The target is a bacterial tyrosine-type recombinase/integrase, possibly a single domain of it: MFDNRKHLTSREVERLLEAIKGSRNAPRDFCLVLLMYRHGLRVSEACRLRLDQVDTKSRQLHVTRLKGGLSTTHPLRGDELRAIQKWLSVRGKLKPESKAFFVSEQKKPLHRSTVNLSRWKSFCPIASAK

The starting binder is a nanobody, numbered sequentially along its chain: EVQLQASGGGLVQAGGSLRLSCAASRSISSFGMTGWYRQAPGKQRELVASIVGAGITNYPDSVKGRFAISRDNAENTVYLQMNSLKPEDTAVYYCNTRGFFGPDFWGQGTQVTVSS

Predicted complex (target, then binder):
């Protein structure tokens, strides 16, 4: 038995965002999924995102692309800023030594294994679009 | 799976214009990024235009001001308008979209040839 589809639709992303609100690590995970969705980040790009790439004062995200993409600067919308500020409040209480924007409960940069489709499907049953 | 169909290539004189189309089997506005890449013989594939879920577009300096990417969500189609074409723009052009949490999806290439 196989799940052949290896991506989420827009509707599934919206459902995931709603499901995250009631979960452990909600401020981190909501911000992560929202930024990935709006700015087209690969999982590896999101996991490598650094604090100095997120400028809440100027409302800019400095996007670094991998695999030959074009690195550039994107504006941040109000809902993204709110999600970022919620996460940074929680992150600040952890006092991590890492410069990574997203950190685990152990205060280290997120691993790709934390941010993968299989984990999110088990967390929120998201059916394939067929 | 997302199917992409690229079209609109051809032979054009320098200074001319072409519009490439990339039709998708599903809404491409629901993916994180859609882009146009090109590859000339003996060269590495390079990104020439991208559009992300928020509608932000980006271009390398080599085509900025001459190329414009746009999308039509009603038709599930992304376009590349190429103006002021130069012989250096000769390449096979590919469209690509990135599935959210998923792999890249690529269209078949369309040949663009700019004669001097």
């Amino acid at each position: 038995m196989f799940d052949n589809r290896k991506h989420l639709t827009s509707r599934e992303v919206e459902r995931l965002l709603e499901a995250i609100k009631g979960s452990r690590n909600a401020p981190r995970d909501f911000c992560l999924v929202l930024l990935m969705y709006r700015h087209g980040l690969r999982v590896s790009e999101a996991c490598r995102l650094r604090l100095d790439q997120v400028d809440t004062k100027s409302r800019q995200l400095h996007v670094t692309r991998l695999k030959g993409g074009l690195s550039t600067t994107h504006p941040l919308r109000g809902d993204e800023l709110r999600a970022i500020q919620k996460w940074l409040s929680v992150r600040g209480k952890l006092k991590p030594e890492s410069k990574a924007f997203f950190v685990s409960e152990q205060k280290k940069p997120l691993h790709r294994s934390t941010v993968n489709l299989s984990r999110w499907k088990s967390f929120c049953p998201i059916a394939s679009a067929k | 799976e997302v199917q992409l169909q690229a079209s609109g290539g051809g032979l054009v004189q320098a200074g001319g214009s072409l519009r490439l189309s990339c039709a998708a089997s599903r809404s491409i506005s629901s993916f994180g990024m859609t882009g146009w890449y090109r590859q000339a013989p003996g060269k590495q594939r390079e990104l020439v235009a991208s559009i992300v879920g928020a509608g932000i577009t980006n271009y390398p300096d080599s085509v900025k001001g001459r190329f414009a990417i746009s999308r039509d969500n009603a038709e599930n189609t992304v376009y590349l308008q190429m103006n002021s074409l130069k012989p250096e723009d000769t390449a096979v052009y590919y469209c690509n979209t990135r599935g959210f949490f998923g792999p890249d999806f690529w269209g078949q290439g369309t040949q663009v040839t700019v004669s001097s």

All structures and effects on binding here are computed predictions, not measurements.

Q: What happens if we swap the binder's Asn58 to Ala, in CDR2?

A: The mutant is predicted to bind worse than the starting design, which remains our reference. Asn58 only grazes target His74, yet with Ala the binder cannot be placed reliably. So faint a contact does not readily explain the loss.

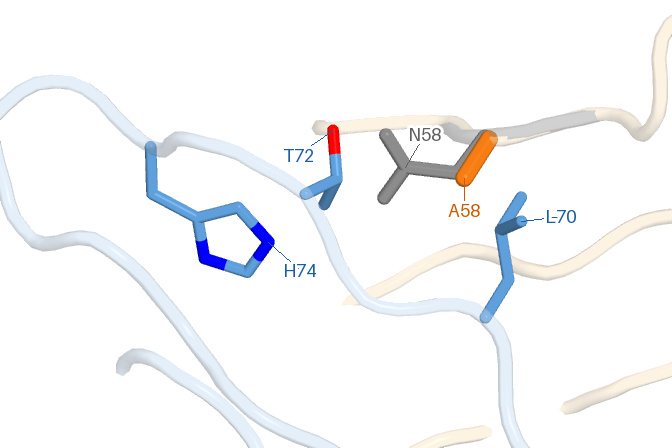
Asn58 to Ala, laid onto the earlier pose, with the old side chain gray, the new one orange and target Leu70, Thr72 and His74 blue. Dashes in these pictures mark polar contacts in a single prediction; the description keeps to bonds found in a majority of the models.

Q: How about Phe31 to Gln in CDR1, with Gly53 to Ala and Ile56 to Thr in CDR2?

A: Computed binding goes up, and this mutant becomes the reference. Gln31 rests on target His7, as Phe did. Ala53 presses against target Tyr37 and Arg38, where Gly only brushed Tyr37, and Thr56 meets target His74, where Ile had no lasting partner. As the binder shifts, its Ala54 backbone gains a hydrogen bond to target Arg77, while its Phe100 loses a backbone bond to target Leu8. A snugger CDR2 may be the reason, but no single swap can take the credit.

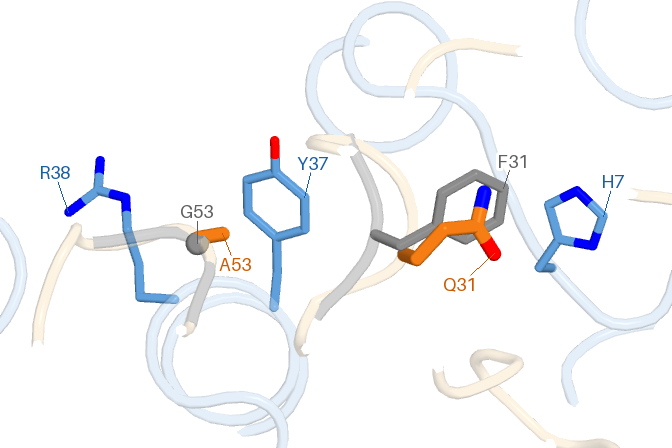
Phe31 to Gln and Gly53 to Ala, with target His7, Tyr37 and Arg38.

Q: What does Ser30 to His do in CDR1?

A: It comes out behind in the prediction. Ser30 lies against target Thr9, whereas His meets target Ile126. The binder shifts and its Ala54 loses hydrogen bonds to target Arg38 and Arg77, which may outweigh the contacts gained elsewhere.

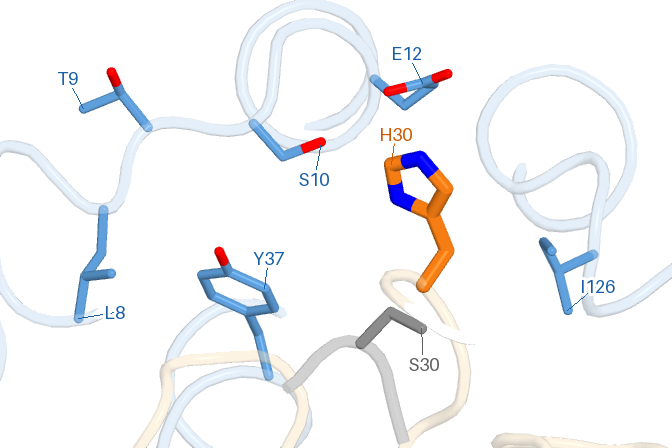
Ser30 to His, with target Thr9, Tyr37 and Ile126.

Q: Suppose we combine Gly32 to Glu in CDR1 with Asn58 to Asp and Tyr59 to Phe in CDR2?

A: This mutant is expected to be a far weaker binder, with no trustworthy placement. In the reference, Gly32 skims target Tyr37 and Gly40, Asn58 hydrogen-bonds to target Thr72 and His74, and Tyr59 grazes target Leu70. Burying new negative charges could be costly, though the swaps cannot be separated here.

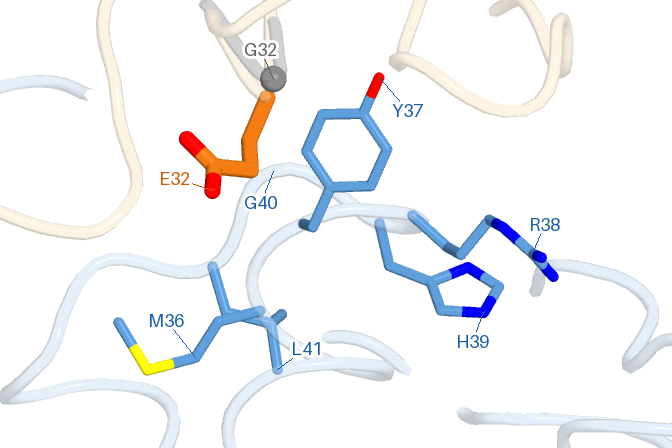
Gly32 to Glu, laid onto the earlier pose, with target Met36 through Leu41.

Q: And Arg98 to Ala, in CDR3?

A: Computed binding goes down sharply, and no convincing complex emerges. Arg98 forms a salt bridge with target Glu45, hydrogen-bonds to the backbone of target Gly40 and leans on target Arg42. Ala lacks the reach and charge for this, which seems to matter more than relieving repulsion from target Arg42 and Arg65.

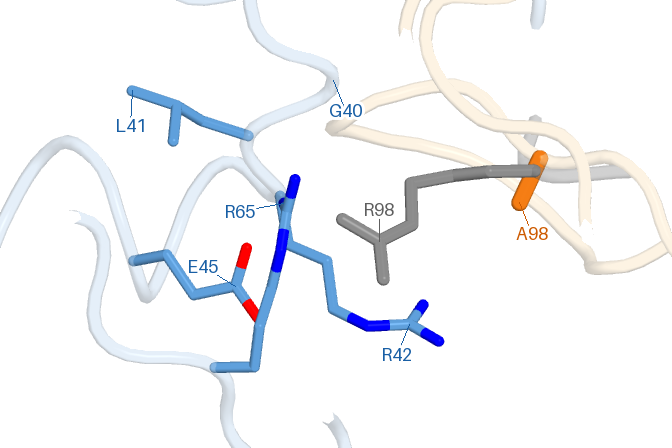
Arg98 to Ala, laid onto the earlier pose, with target Gly40, Arg42, Glu45 and Arg65.

Q: Back in CDR1, how does Ser30 to Tyr fare?

A: It comes out about level in the prediction, so the reference keeps Ser. Tyr gives up target Thr9 and finds no stable partner. Binder Ala54 loses its bond to target Arg77 while binder Phe101 gains contact with target Trp120, perhaps an even trade.

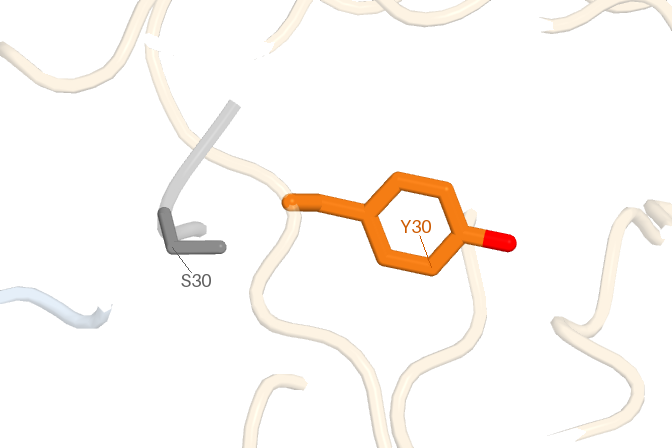
Ser30 to Tyr, with the old binder laid onto the new pose and no target residue close enough to draw.

Q: What if Ser30 to Ile and Met33 to Asp in CDR1 join Tyr59 to Thr in CDR2?

A: The mutant is predicted to bind far worse, and its position is uncertain. In the reference, Ser30 contacts target Thr9, Met33 brushes target Gly40 and Arg65, and Tyr59 just reaches target Leu70. These modest contacts do not reveal which swap does the damage.

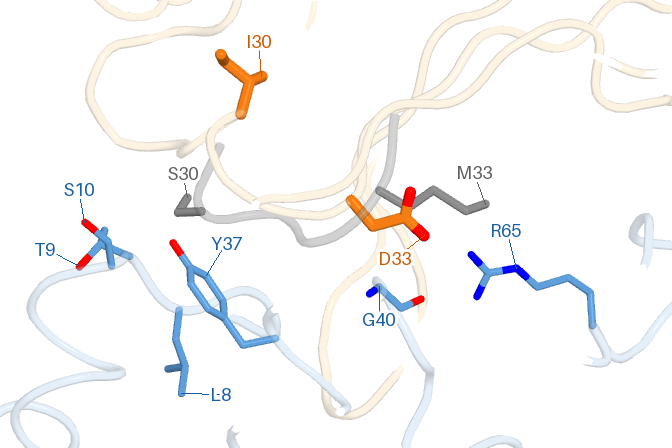
Met33 to Asp and Ser30 to Ile, with target Thr9, Gly40 and Arg65.

Q: What about Ala53 to Arg and Ala54 to Lys in CDR2, plus Phe100 to Leu in CDR3?

A: This comes out far behind in the prediction, with no dependable placement. Both alanines sit against target Arg38, Ala54 also bonds to target Arg77, and Phe100 lies on target Met36 and Tyr37. Long, positive side chains beside those arginines plausibly bring crowding and repulsion, but this mutant isolates no swap.

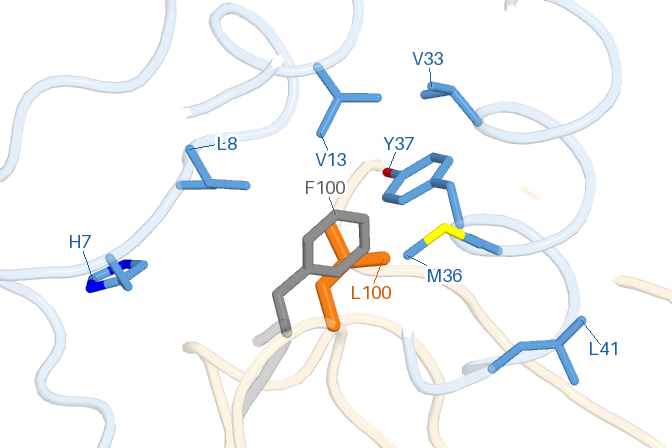
Phe100 to Leu, with target Leu8, Val33, Met36 and Tyr37.

Q: Where does Asp104 to Glu, in CDR3, leave us?

A: Computed binding goes down. Asp104 forms a salt bridge with target Arg42, but Glu pairs with target Arg65 instead, and the binder sits differently. Since the charge is unchanged, side-chain length probably matters.

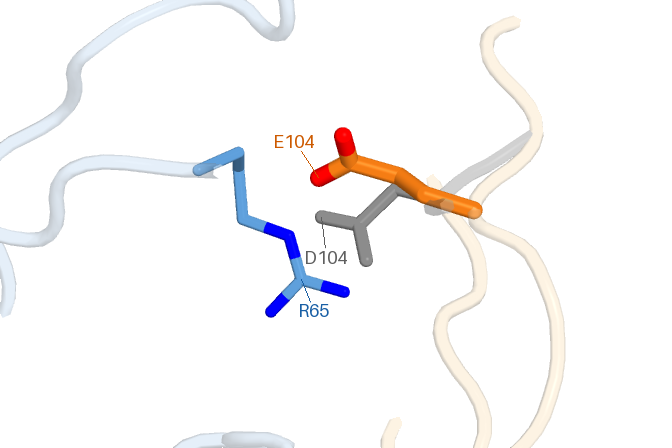
Asp104 to Glu, with the old binder laid onto the new pose, beside target Arg65.

Q: What follows from Val52 to Thr in CDR2?

A: A weaker binder is expected. Val52 nestles against target His39 and His74; Thr keeps His39, drops His74 and hydrogen-bonds to the backbone of target Arg38. Meanwhile binder Ala54 loses its bonds to target Arg38 and Arg77, and binder Asn58 its bond to target Thr72. The new hydroxyl seems to disturb the loop's existing network.

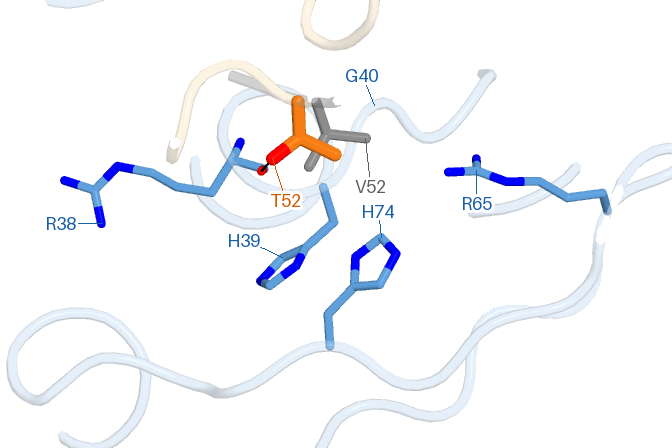
Val52 to Thr, with target Arg38, His39 and His74.

Q: How does Arg26 to His, in CDR1, compare?

A: It is predicted to bind worse. Arg26 lies near the like-charged target Arg5, and His makes no lasting contact, so local chemistry does not explain the result. The cost may lie elsewhere: binder Gln31 leaves target His7, and binder Asn58 loses its bond to target Thr72.

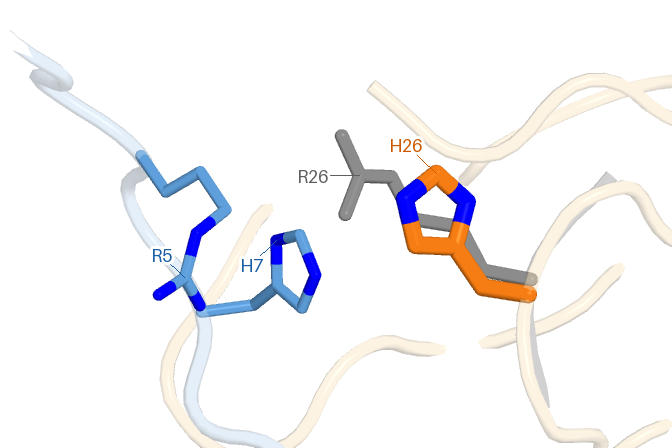
Arg26 to His, with target Arg5 and His7.

Q: What does Phe100 to Leu do on its own?

A: The mutant comes out ahead in the prediction and becomes the reference. Leu keeps the contacts with target Met36 and Tyr37, though not Phe's backbone bond to target Lys6. Next door, binder Phe101 gains target Leu16 and Trp120, so the smaller side chain may let its neighbour settle against this hydrophobic patch. That points suspicion for the earlier triple mutant toward binder Arg53 and Lys54.

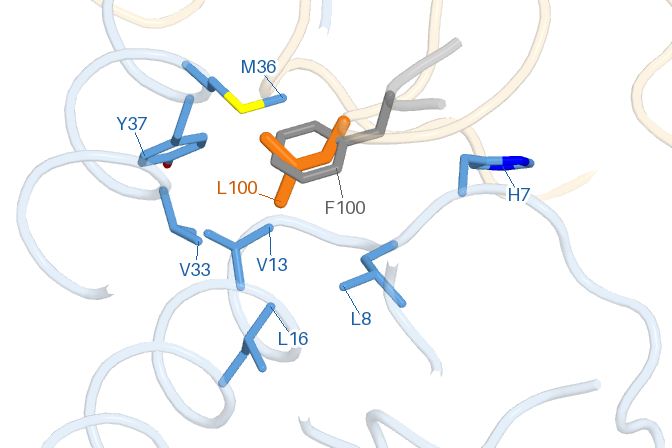
Phe100 to Leu, with target Leu16, Met36 and Tyr37.

Q: With Leu100 in place, what about Asp104 to Glu?

A: Now computed binding goes down steeply. The salt bridge again moves from target Arg42 to Arg65. The binder shifts, making some new contacts but pulling its Val2 off target His7 and its Val52 off target His39. The shorter acid appears to fit better in both backgrounds.

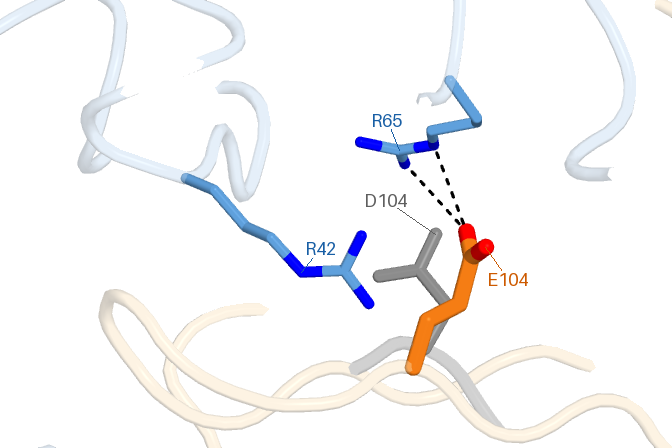
Asp104 to Glu, with the old binder laid onto the new pose, beside target Arg42 and Arg65.

Q: Suppose we swap Gly32 to Leu in CDR1?

A: Predicted binding is about the same, and the reference stands. Leu rests against target Tyr37 and Gly40, which Gly only skims, so added contact alone is apparently not enough.

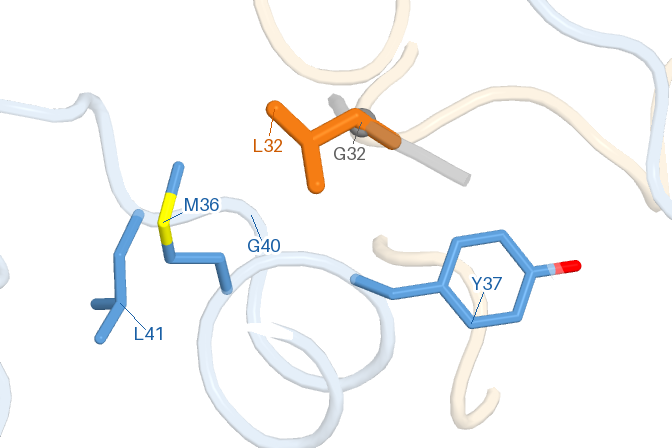
Gly32 to Leu, with target Met36, Tyr37, Gly40 and Leu41.

Q: And Tyr59 to Phe alone, in CDR2?

A: Computed binding holds roughly steady, and Tyr stays. Tyr59 hardly reaches target Leu70 and Phe has no consistent partner, suggesting that the hydroxyl contributes little.

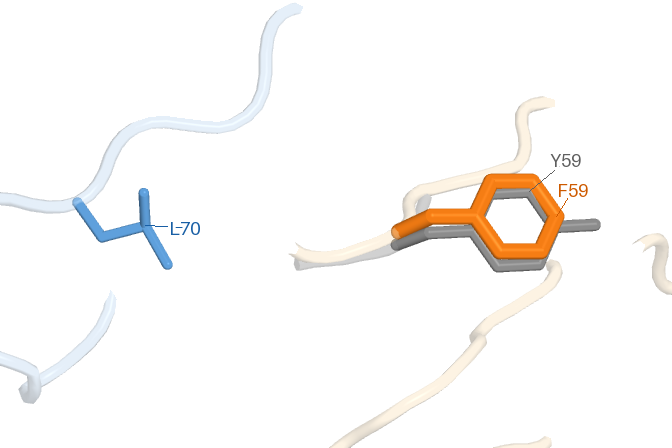
Tyr59 to Phe, with target Leu70.

Q: What happens with Gly32 to Pro in CDR1?

A: This mutant is expected to be a stronger binder and becomes the reference. Pro sits against target Tyr37, which Gly merely brushes. The backbone of binder Ser30 gains a hydrogen bond to that tyrosine, and binder Val52 gains contact with target Arg38. Since Leu adds contact without benefit, Pro's ring may help by holding the loop in a suitable shape.

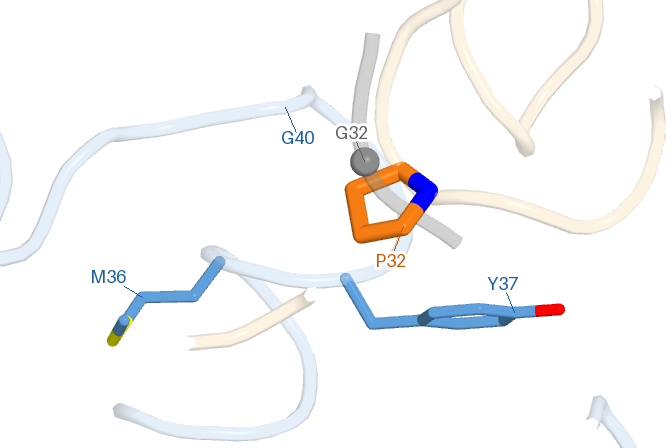
Gly32 to Pro, with target Met36, Tyr37 and Gly40.

The best design overall carries Phe31 to Gln, Gly32 to Pro, Gly53 to Ala, Ile56 to Thr and Phe100 to Leu, and is predicted to bind far better than the start, with a confidently modelled interface: EVQLQASGGGLVQAGGSLRLSCAASRSISSQPMTGWYRQAPGKQRELVASIVAAGTTNYPDSVKGRFAISRDNAENTVYLQMNSLKPEDTAVYYCNTRGLFGPDFWGQGTQVTVSS

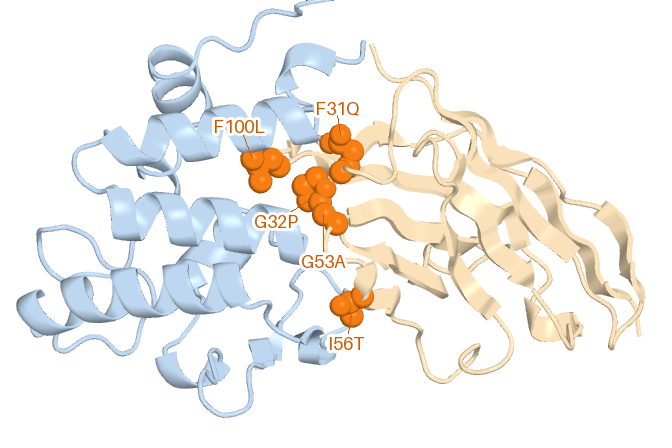
The final complex, with the target pale blue, the binder pale orange and the side chains that differ from the start as orange spheres.

Against this target, the predictions favor a CDR3 with a hydrophobic pair: Leu100 on target Met36 and Tyr37, and Phe101 among target Leu16, Met36, Val115, Leu117 and Trp120. Flanking them, they favor the long Arg98 reaching the backbone of target Gly40 and the short, acidic Asp104 pairing with target Arg42.

In CDR2 they favor compact side chains: nonpolar Val52, Ala53 and Ala54 along target Tyr37 to His39, Thr56 on target His74, and Asn58 hydrogen-bonding to target Thr72 and His74. In CDR1, the favored design sets Gln31 against target His7 and a rigid Pro32 against target Tyr37.

The predictions argue against trimming binder Arg98 or Asn58 to Ala, lengthening Asp104, making Val52 polar, or putting His at binder position 26 or 30. New charges at binder positions 32, 33, 53, 54 and 58 also look risky, though that evidence comes only from combined swaps.